# Nanobody design against a bacterial PqqD family protein

Target, a bacterial PqqD family protein: MAKENIYRKKDEIVARKIADETILVPIRGKLADMQRIFSLNPVADFIWTQLEKETPVEKILSLMIDEFDVEEKKAEEDLLELIDDFLTENLIEKVA

Starting binder, a nanobody: QVQLVESGGGLVQTGDSLRLSCAASGRTSSILIMGWFRQAPGKERELVAAIIVRAGITYYADFAKGRFTISRDNAKNMLYLRMSSLKPEDTAVYYCAASTSPLASDRRESYNYWGQGTQVTVSS

Predicted structure:
Amino acid sequence: MAKENIYRKKDEIVARKIADETILVPIRGKLADMQRIFSLNPVADFIWTQLEKETPVEKILSLMIDEFDVEEKKAEEDLLELIDDFLTENLIEKVA
Amino acid sequence: QVQLVESGGGLVQTGDSLRLSCAASGRTSSILIMGWFRQAPGKERELVAAIIVRAGITYYADFAKGRFTISRDNAKNMLYLRMSSLKPEDTAVYYCAASTSPLASDRRESYNYWGQGTQVTVSS
Repeated sequence: MAKENIYRKKDEIVARKIADETILVPIRGKLADMQRIFSLNPVADFIWTQLEKETPVEKILSLMIDEFDVEEKKAEEDLLELIDDFLTENLIEKVA
Repeated sequence: QVQLVESGGGLVQTGDSLRLSCAASGRTSSILIMGWFRQAPGKERELVAAIIVRAGITYYADFAKGRFTISRDNAKNMLYLRMSSLKPEDTAVYYCAASTSPLASDRRESYNYWGQGTQVTVSS
């Protein structure tokens, strides 16, 4: 996975914030897919938010380091793993 | 680290009710989803019900809808499964499970902590 890659949220994925928890719900037409609901921890929620802007992964990494005051190598590993998880669950797609 | 301990299993008759309990301890603040799974002899472990811990959103397998209720006491870190109208086909080992994944779901692969299981046997 190249860090210059850009990903975006898939249109059918709706985010809701309930009790300070971000929930991702796939929508098919007007129906929520209750078999595919996801919960995000705070770091994953932050990263998910950055994907709205079609921001390159390397830019997301720098924002993550600034926001959480985390060491660069650890942040990079966590970010790339999370992006892979989002792709595996079909929640995001590569732009173009 | 999260530890999960089930209790409340046993032998009951068709039509009876039973409540399973699961005590969670350790780093419980990292838990995003909890669930109950069951495994009958010769079958794969299957989801019974799950709850998103903070949001309180619940899911049920089709066989559980209308008969089983998942609930959680957040102050005590207790997860419950109330089972009613029990049938012989509900006979299984029931497992409490938790997911601390940053992207957590009700899929079996998301759960990284499991209890030891508690046997439920429903006689005809």

The site on the target includes strand residues Ile18, Glu21, Ile23 and Phe38 to Leu40, loop residues Gln35 to Ile37, Asn41 and Leu91, and helical residues Glu81, Leu82, Asp85, Phe86 and Glu89. Numbering runs sequentially along each chain, without an antibody scheme. All structures and binding outcomes here are computed, and none has been measured. Each trial mutates the baseline, meaning the best binder so far, which is initially the starting nanobody.

1. Q: Binder Leu32 rests on target Ser39 and Asn41, Tyr59 lies against target Ile37, and Arg107 forms a salt bridge with target Glu89. Are L32P, Y59L and R107G together likely to reinforce the interaction? A: No, they likely undermine it. Leu59 still meets Ile37, but Pro32 only grazes the target and Gly107 gives up the salt bridge. Either loss could contribute.

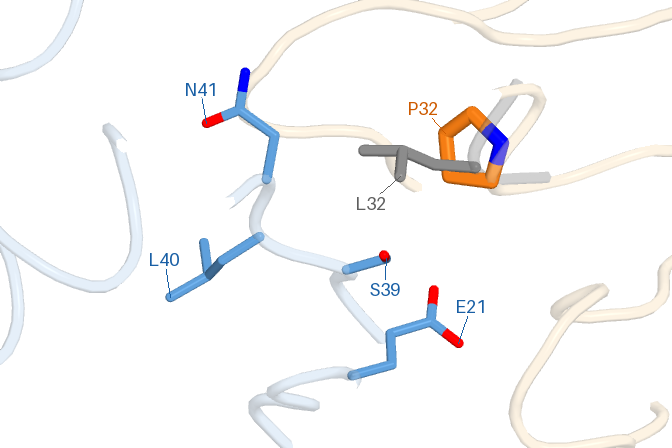
L32P near target Glu21, Ser39, Leu40 and Asn41, with the old side chain gray, the new one orange and target residues blue. In every panel, a dashed line is a polar contact in that particular model; the text follows the consensus of the predictions, so the two can differ.

2. Q: If L32R alone replaced the CDR1 leucine touching target Ser39 and Asn41, would the variant beat the baseline? A: Probably not; it is predicted to fall short. Arg32 gains a salt bridge to target Glu21 and hydrogen bonds to Ser39 and the Leu40 backbone, while binder Leu103 loses contact with target Glu89. The new bonds may not repay the cost of taking a charged group out of water.

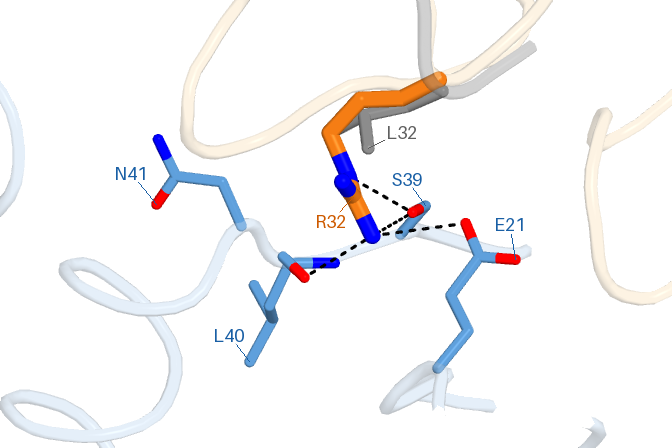
L32R beside target Glu21, Ser39, Leu40 and Asn41.

3. Q: Will the target be bound less tightly after L32I, which puts an isomer in place of the leucine on target Ser39 and Asn41? A: Yes, much less tightly, by prediction. Ile32 hardly reaches either residue. Isoleucine branches closer to the backbone, so leucine's shape may matter more than hydrophobicity alone.

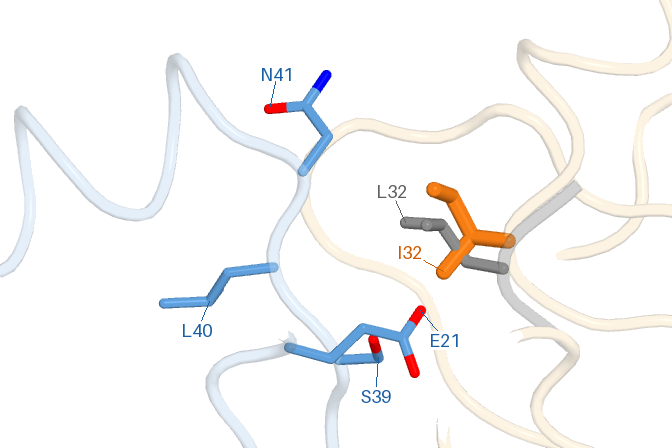
L32I with target Glu21, Ser39, Leu40 and Asn41.

4. Q: In CDR3, Pro102 lies against target Asn41, and their backbones share a hydrogen bond. For binding, is P102V an improvement or a regression? A: A large predicted regression. No reliable bound arrangement emerges. Proline's ring may hold the loop in a shape that suits the target.

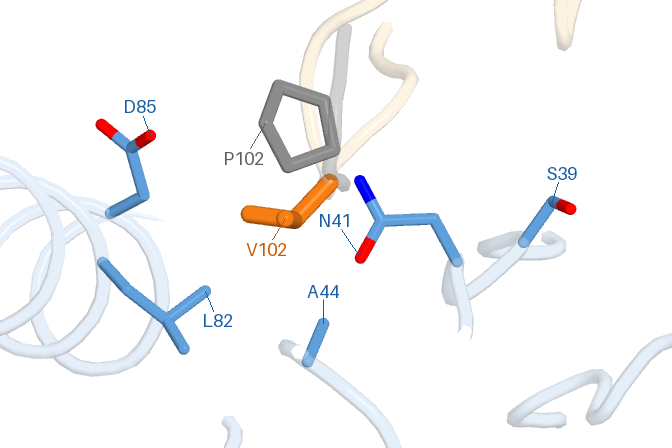
P102V near target Ser39, Asn41, Ala44, Leu82 and Asp85.

5. Q: Binder Ile33 touches target Ser39, Ile57 brushes target Ile18 and Ile23, and Pro102 meets target Asn41. Are I33R, I57L and P102N likely to strengthen the interaction? A: No, they likely weaken it greatly. Arg33 hydrogen-bonds to Ser39 and the target's Ile37 backbone, Leu57 makes no lasting contact, and Asn102 keeps the backbone bond to Asn41 and adds another. Losing the proline may again be costly, though this trial cannot isolate it.

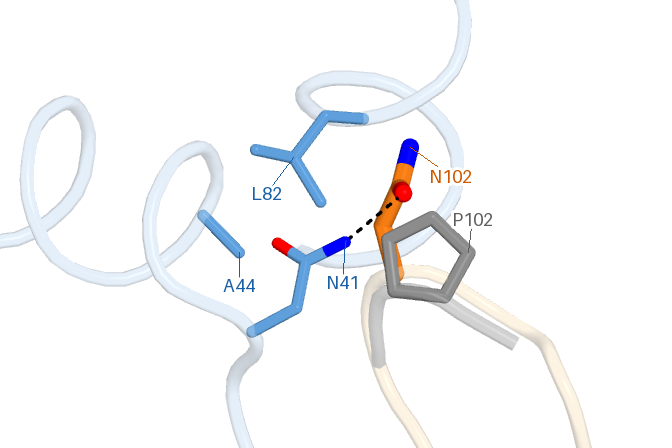
P102N beside target Asn41, Ala44 and Leu82.

6. Q: Leu103 in CDR3 nestles among target Phe38, Leu40, Asp85, Phe86, Glu89 and Leu91. Would an L103K variant outperform the baseline? A: Probably not; it is expected to fall far short. Its placement on the target is uncertain. Despite the two acids, this pocket is largely hydrophobic and probably a poor home for a charge.

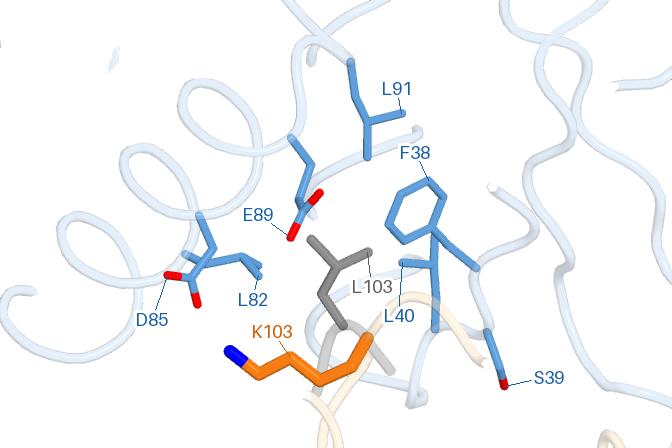
L103K laid onto the baseline's pose, among target Phe38, Leu40, Asp85, Glu89 and Leu91.

7. Q: Binder Leu32 contacts target Ser39 and Asn41, Ile57 skims target Ile18 and Ile23, and Leu103 occupies the pocket by target Phe38. Will L32R, I57L and L103N loosen binding? A: Yes, it is predicted to be far looser. The complex cannot be modelled with confidence. Polar asparagine in an oily pocket is a plausible cause, but L32R was also unfavorable alone.

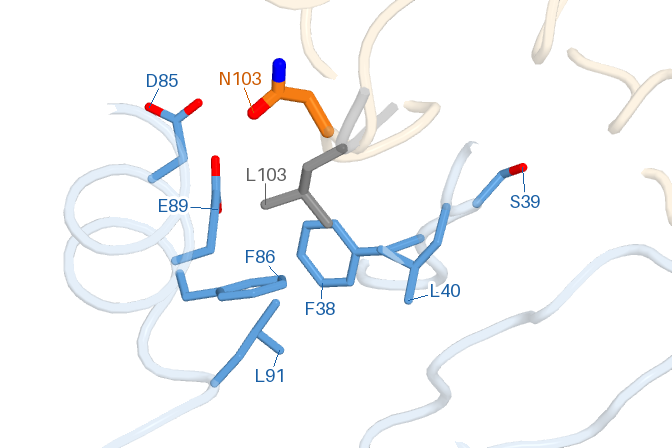
L103N superimposed on the baseline's pose, with target Phe38, Leu40, Phe86 and Leu91.

8. Q: Ile52 in CDR2 leans on target Ile23. Is I52E a step forward or back for binding? A: A large step back, as computed. No dependable binding geometry is found. Glutamate probably suits the nonpolar Ile23 poorly, and nearby target Glu21 may repel it.

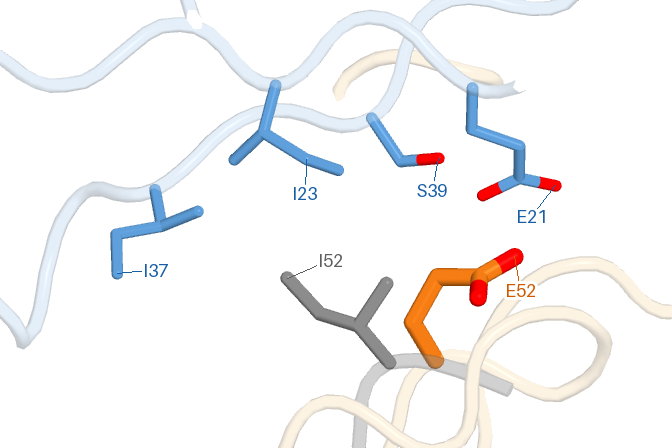
I52E near target Glu21, Ile23, Ile37 and Ser39.

9. Q: Is L103Y, replacing the leucine surrounded by target Phe38, Leu40, Phe86 and Leu91, likely to reinforce the interaction? A: No, it likely undermines it severely. The nanobody finds no convincing position on the target. Tyrosine's rigid ring and hydroxyl may be hard to accommodate.

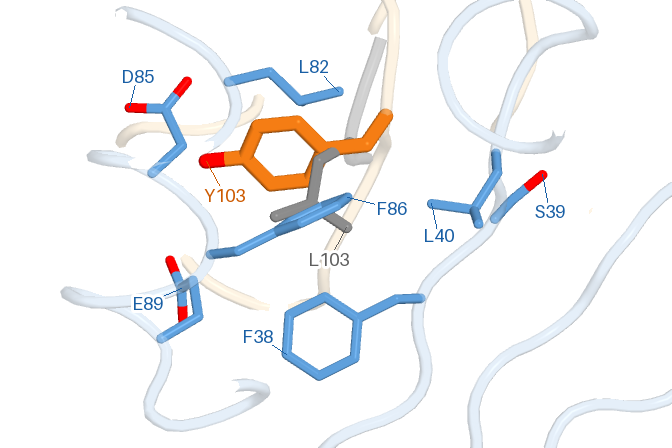
L103Y with target Phe38, Leu40, Leu82, Asp85 and Phe86.

10. Q: Suppose L103W put tryptophan in place of that leucine, against target Phe38 and Leu40. Would it beat the baseline? A: Probably not; predicted binding is far poorer. The way it would dock remains unresolved. Tryptophan is hydrophobic but probably too bulky here.

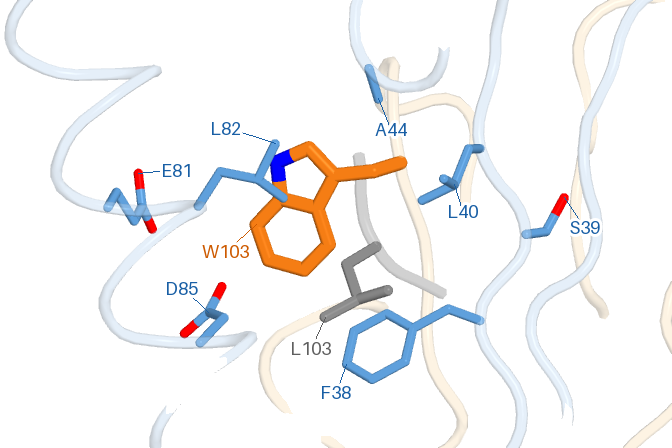
L103W near target Phe38, Leu40, Ala44, Leu82 and Asp85.

11. Q: Will the target be held less tightly after I52L changes the side chain resting on target Ile23? A: No, about equally tightly in the prediction, and the baseline stays. Leu52 keeps that contact, although binder Arg54 loses its backbone hydrogen bond to target Glu21. Taken with I52E, this suggests that nonpolar character matters more here than exact branching.

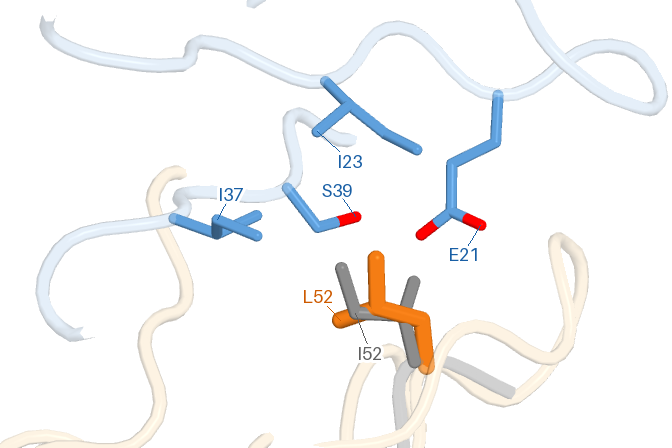
I52L beside target Glu21, Ile23, Ile37 and Ser39.

12. Q: L103A trims the leucine lying between target Phe38, Leu40, Phe86 and Leu91 to a methyl group. Is that an improvement or a regression? A: A steep regression in predicted binding. No trustworthy complex results. Alanine probably leaves too much of the pocket empty.

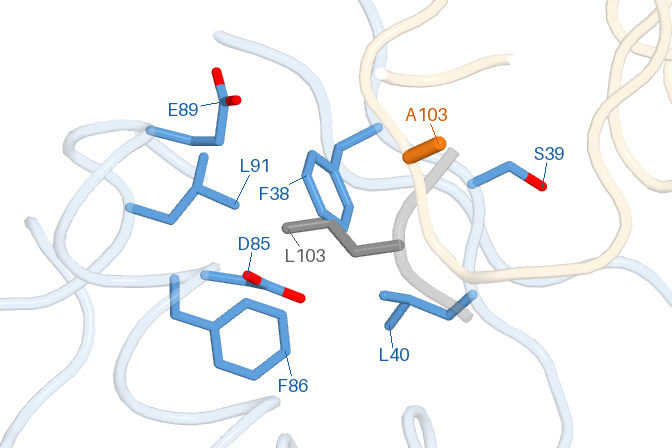
L103A among target Phe38, Leu40, Phe86 and Leu91.

13. Q: Arg54 in CDR2 touches target Glu21 and hydrogen-bonds to it through its own backbone. Is R54K likely to strengthen the interaction? A: No, it likely leaves it much as it is, so arginine stays. Lys54 lacks the hydrogen bond but still lies against Glu21. Either long, positive side chain seems to suit this acidic turn.

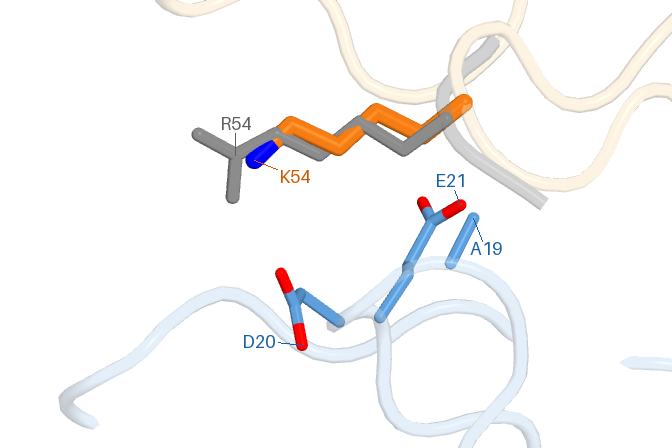
R54K near target Ala19, Asp20 and Glu21.

14. Q: Binder Tyr59 rests on target Ile37, while Val53 and Arg108 have no persistent target contact. Would a variant with V53W, Y59S and R108L beat the baseline? A: Most likely, yes, and it becomes the new baseline. Ser59 keeps touching Ile37 and hydrogen-bonds to the target's Gln35 backbone. Trp53 and Leu108 remain off the interface. Binder Ile33 and Ile52 now reach Ile37, and Asp106 forms a salt bridge with target Arg36, though Arg54 no longer lies against Glu21. The smaller serine may let this target loop settle closer, but no single mutation can take the credit.

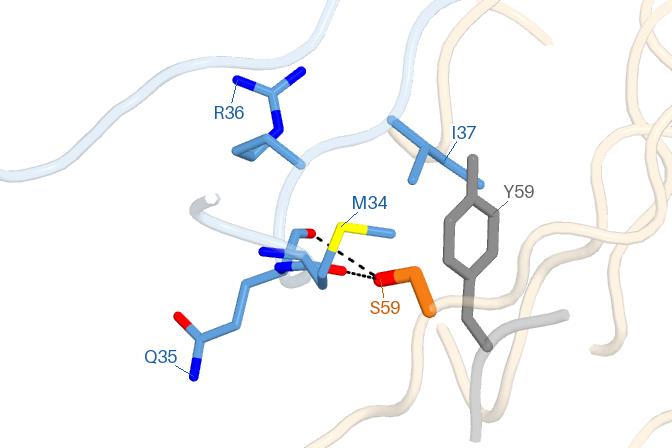
Y59S beside target Met34, Gln35, Arg36 and Ile37.

15. Q: Ser101 in CDR3 makes no regular contact with the target. Will binding be less tight after S101R? A: No, it is predicted to be tighter, and the mutation is carried forward. Arg101 forms salt bridges with target Glu81 and Asp85, and binder Ser105 gains a hydrogen bond to target Glu89. The gain probably comes from reaching two acids on the helix without giving up an existing contact at this position.

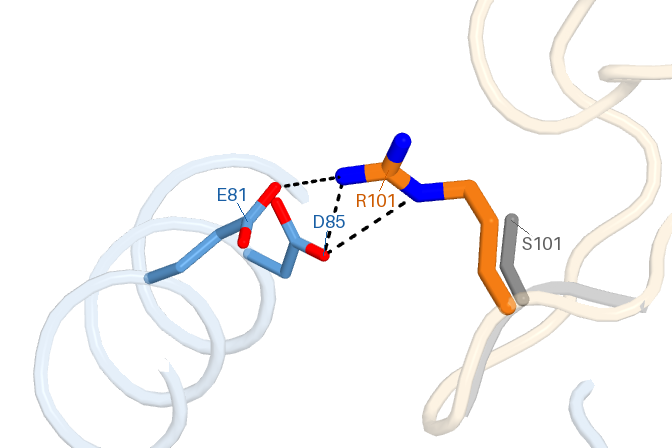
S101R with target Glu81 and Asp85.

16. Q: Ala55 in CDR2 touches target Ile18, and its backbone hydrogen-bonds to target Glu21. For binding, is A55P a gain or a loss? A: A large predicted loss. Pro55 still meets Ile18, but the hydrogen bond disappears and contacts shift elsewhere. Proline has no backbone NH to donate, and its ring may also distort the turn.

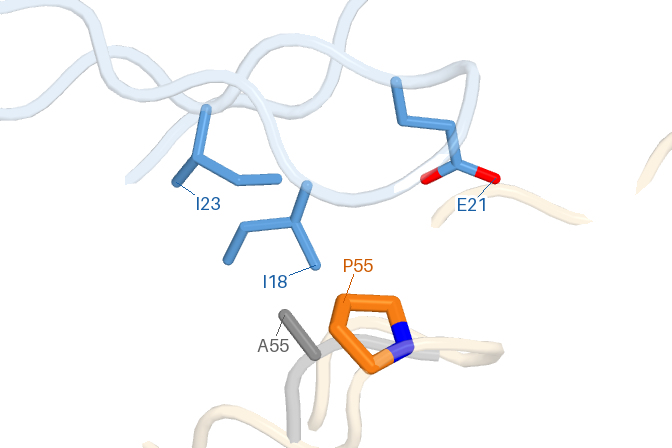
A55P near target Ile18, Glu21 and Ile23.

17. Q: Binder Thr58 grazes target Ile37, Arg101 pairs with target Glu81 and Asp85, and Asp106 touches target Ile37 and forms a salt bridge with Arg36. Are T58V, R101G and D106T likely to reinforce the interaction? A: No, they likely undermine it. Val58 only brushes target Met34, and Gly101 only brushes target Asn41. Thr106 hydrogen-bonds to the target backbone at Gln35 and Ile37, but the salt bridges of both 101 and 106 are gone. That probably outweighs the new bonds, in keeping with trial 15.

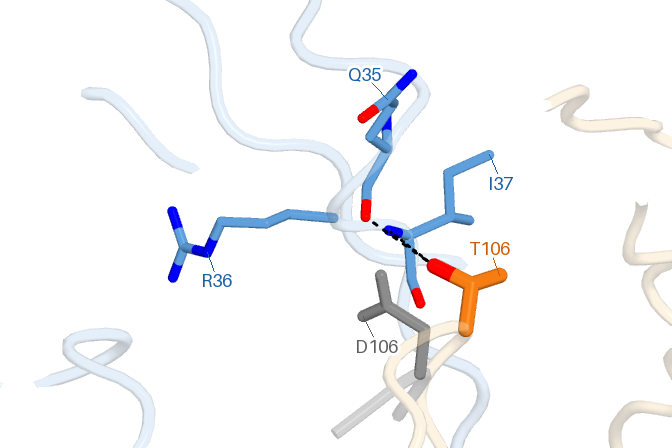
D106T beside target Gln35, Arg36 and Ile37.

18. Q: Leu103 still sits among target Phe38, Leu40, Asp85, Phe86, Glu89 and Leu91. Would an L103F variant bind better than the baseline? A: Probably not; it is expected to trail by a wide margin. Phe103 keeps all those neighbors and adds target Leu82. However, binder Ala55 loses its bond to target Glu21, and Pro102 no longer rests on target Asn41. The larger ring may fit only by nudging the nanobody out of position.

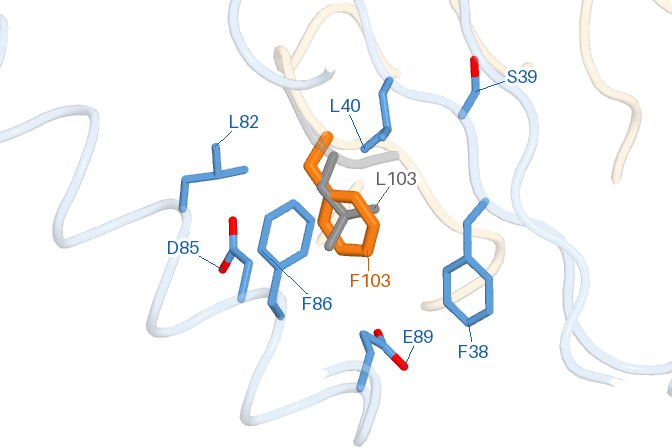
L103F among target Phe38, Leu40, Leu82, Asp85, Phe86 and Glu89.

19. Q: Ile57 in CDR2 makes only glancing contact with target Ile18, Ile23 and Ile37. Will I57L alone loosen the hold on the target? A: No, predicted binding is about equally tight, so isoleucine stays. Leu57 settles against Ile23, but this contact appears to add little.

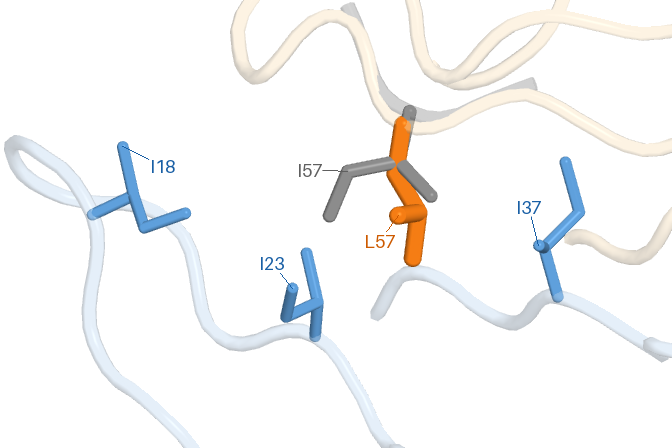
I57L near target Ile18, Ile23 and Ile37.

The best design overall comes from trial 15 and carries V53W, Y59S, S101R and R108L. Its interface is modelled with confidence, and it is predicted to bind far better than the starting nanobody.

Final binder: QVQLVESGGGLVQTGDSLRLSCAASGRTSSILIMGWFRQAPGKERELVAAIIWRAGITSYADFAKGRFTISRDNAKNMLYLRMSSLKPEDTAVYYCAASTRPLASDRLESYNYWGQGTQVTVSS

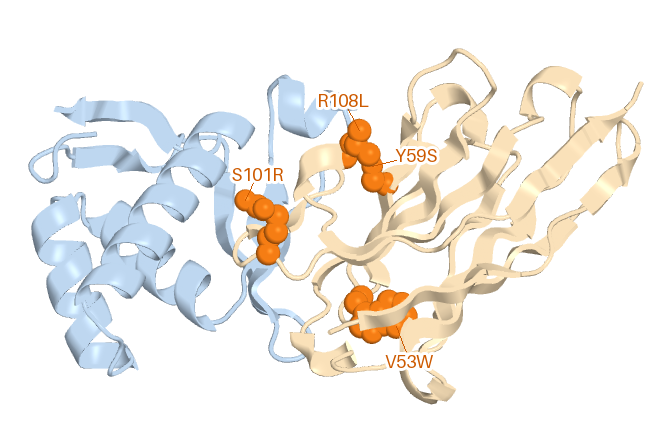
The final complex, with the target pale blue, the binder pale orange and the side chains that differ from the start as orange spheres.

The predictions favor leucine at binder position 103, in the target pocket lined by Phe38, Leu40, Phe86 and Leu91. Smaller, charged and aromatic replacements all fare much worse. On either side, Pro102 and Ala104 pair their backbones with target Asn41 and Ser39, and proline is preferred at 102.

Around this core, the predictions favor complementary charges, especially Arg101 facing target Glu81 and Asp85. Asp106 pairs with target Arg36 and Arg107 with target Glu89, though both were changed only alongside other mutations. Elsewhere they favor leucine at 32, isoleucine or leucine at 52 against target Ile23, and a free backbone NH at 55 for target Glu21. Ser59 suits the target's Gln35 to Ile37 loop, at least together with Trp53 and Leu108. Position 54 accepts arginine or lysine, and 57 accepts isoleucine or leucine.

The predictions argue against an acid at 52, proline at 55, and isoleucine or arginine at 32. They also caution against trading a well-fitted side chain for one that merely makes more contacts.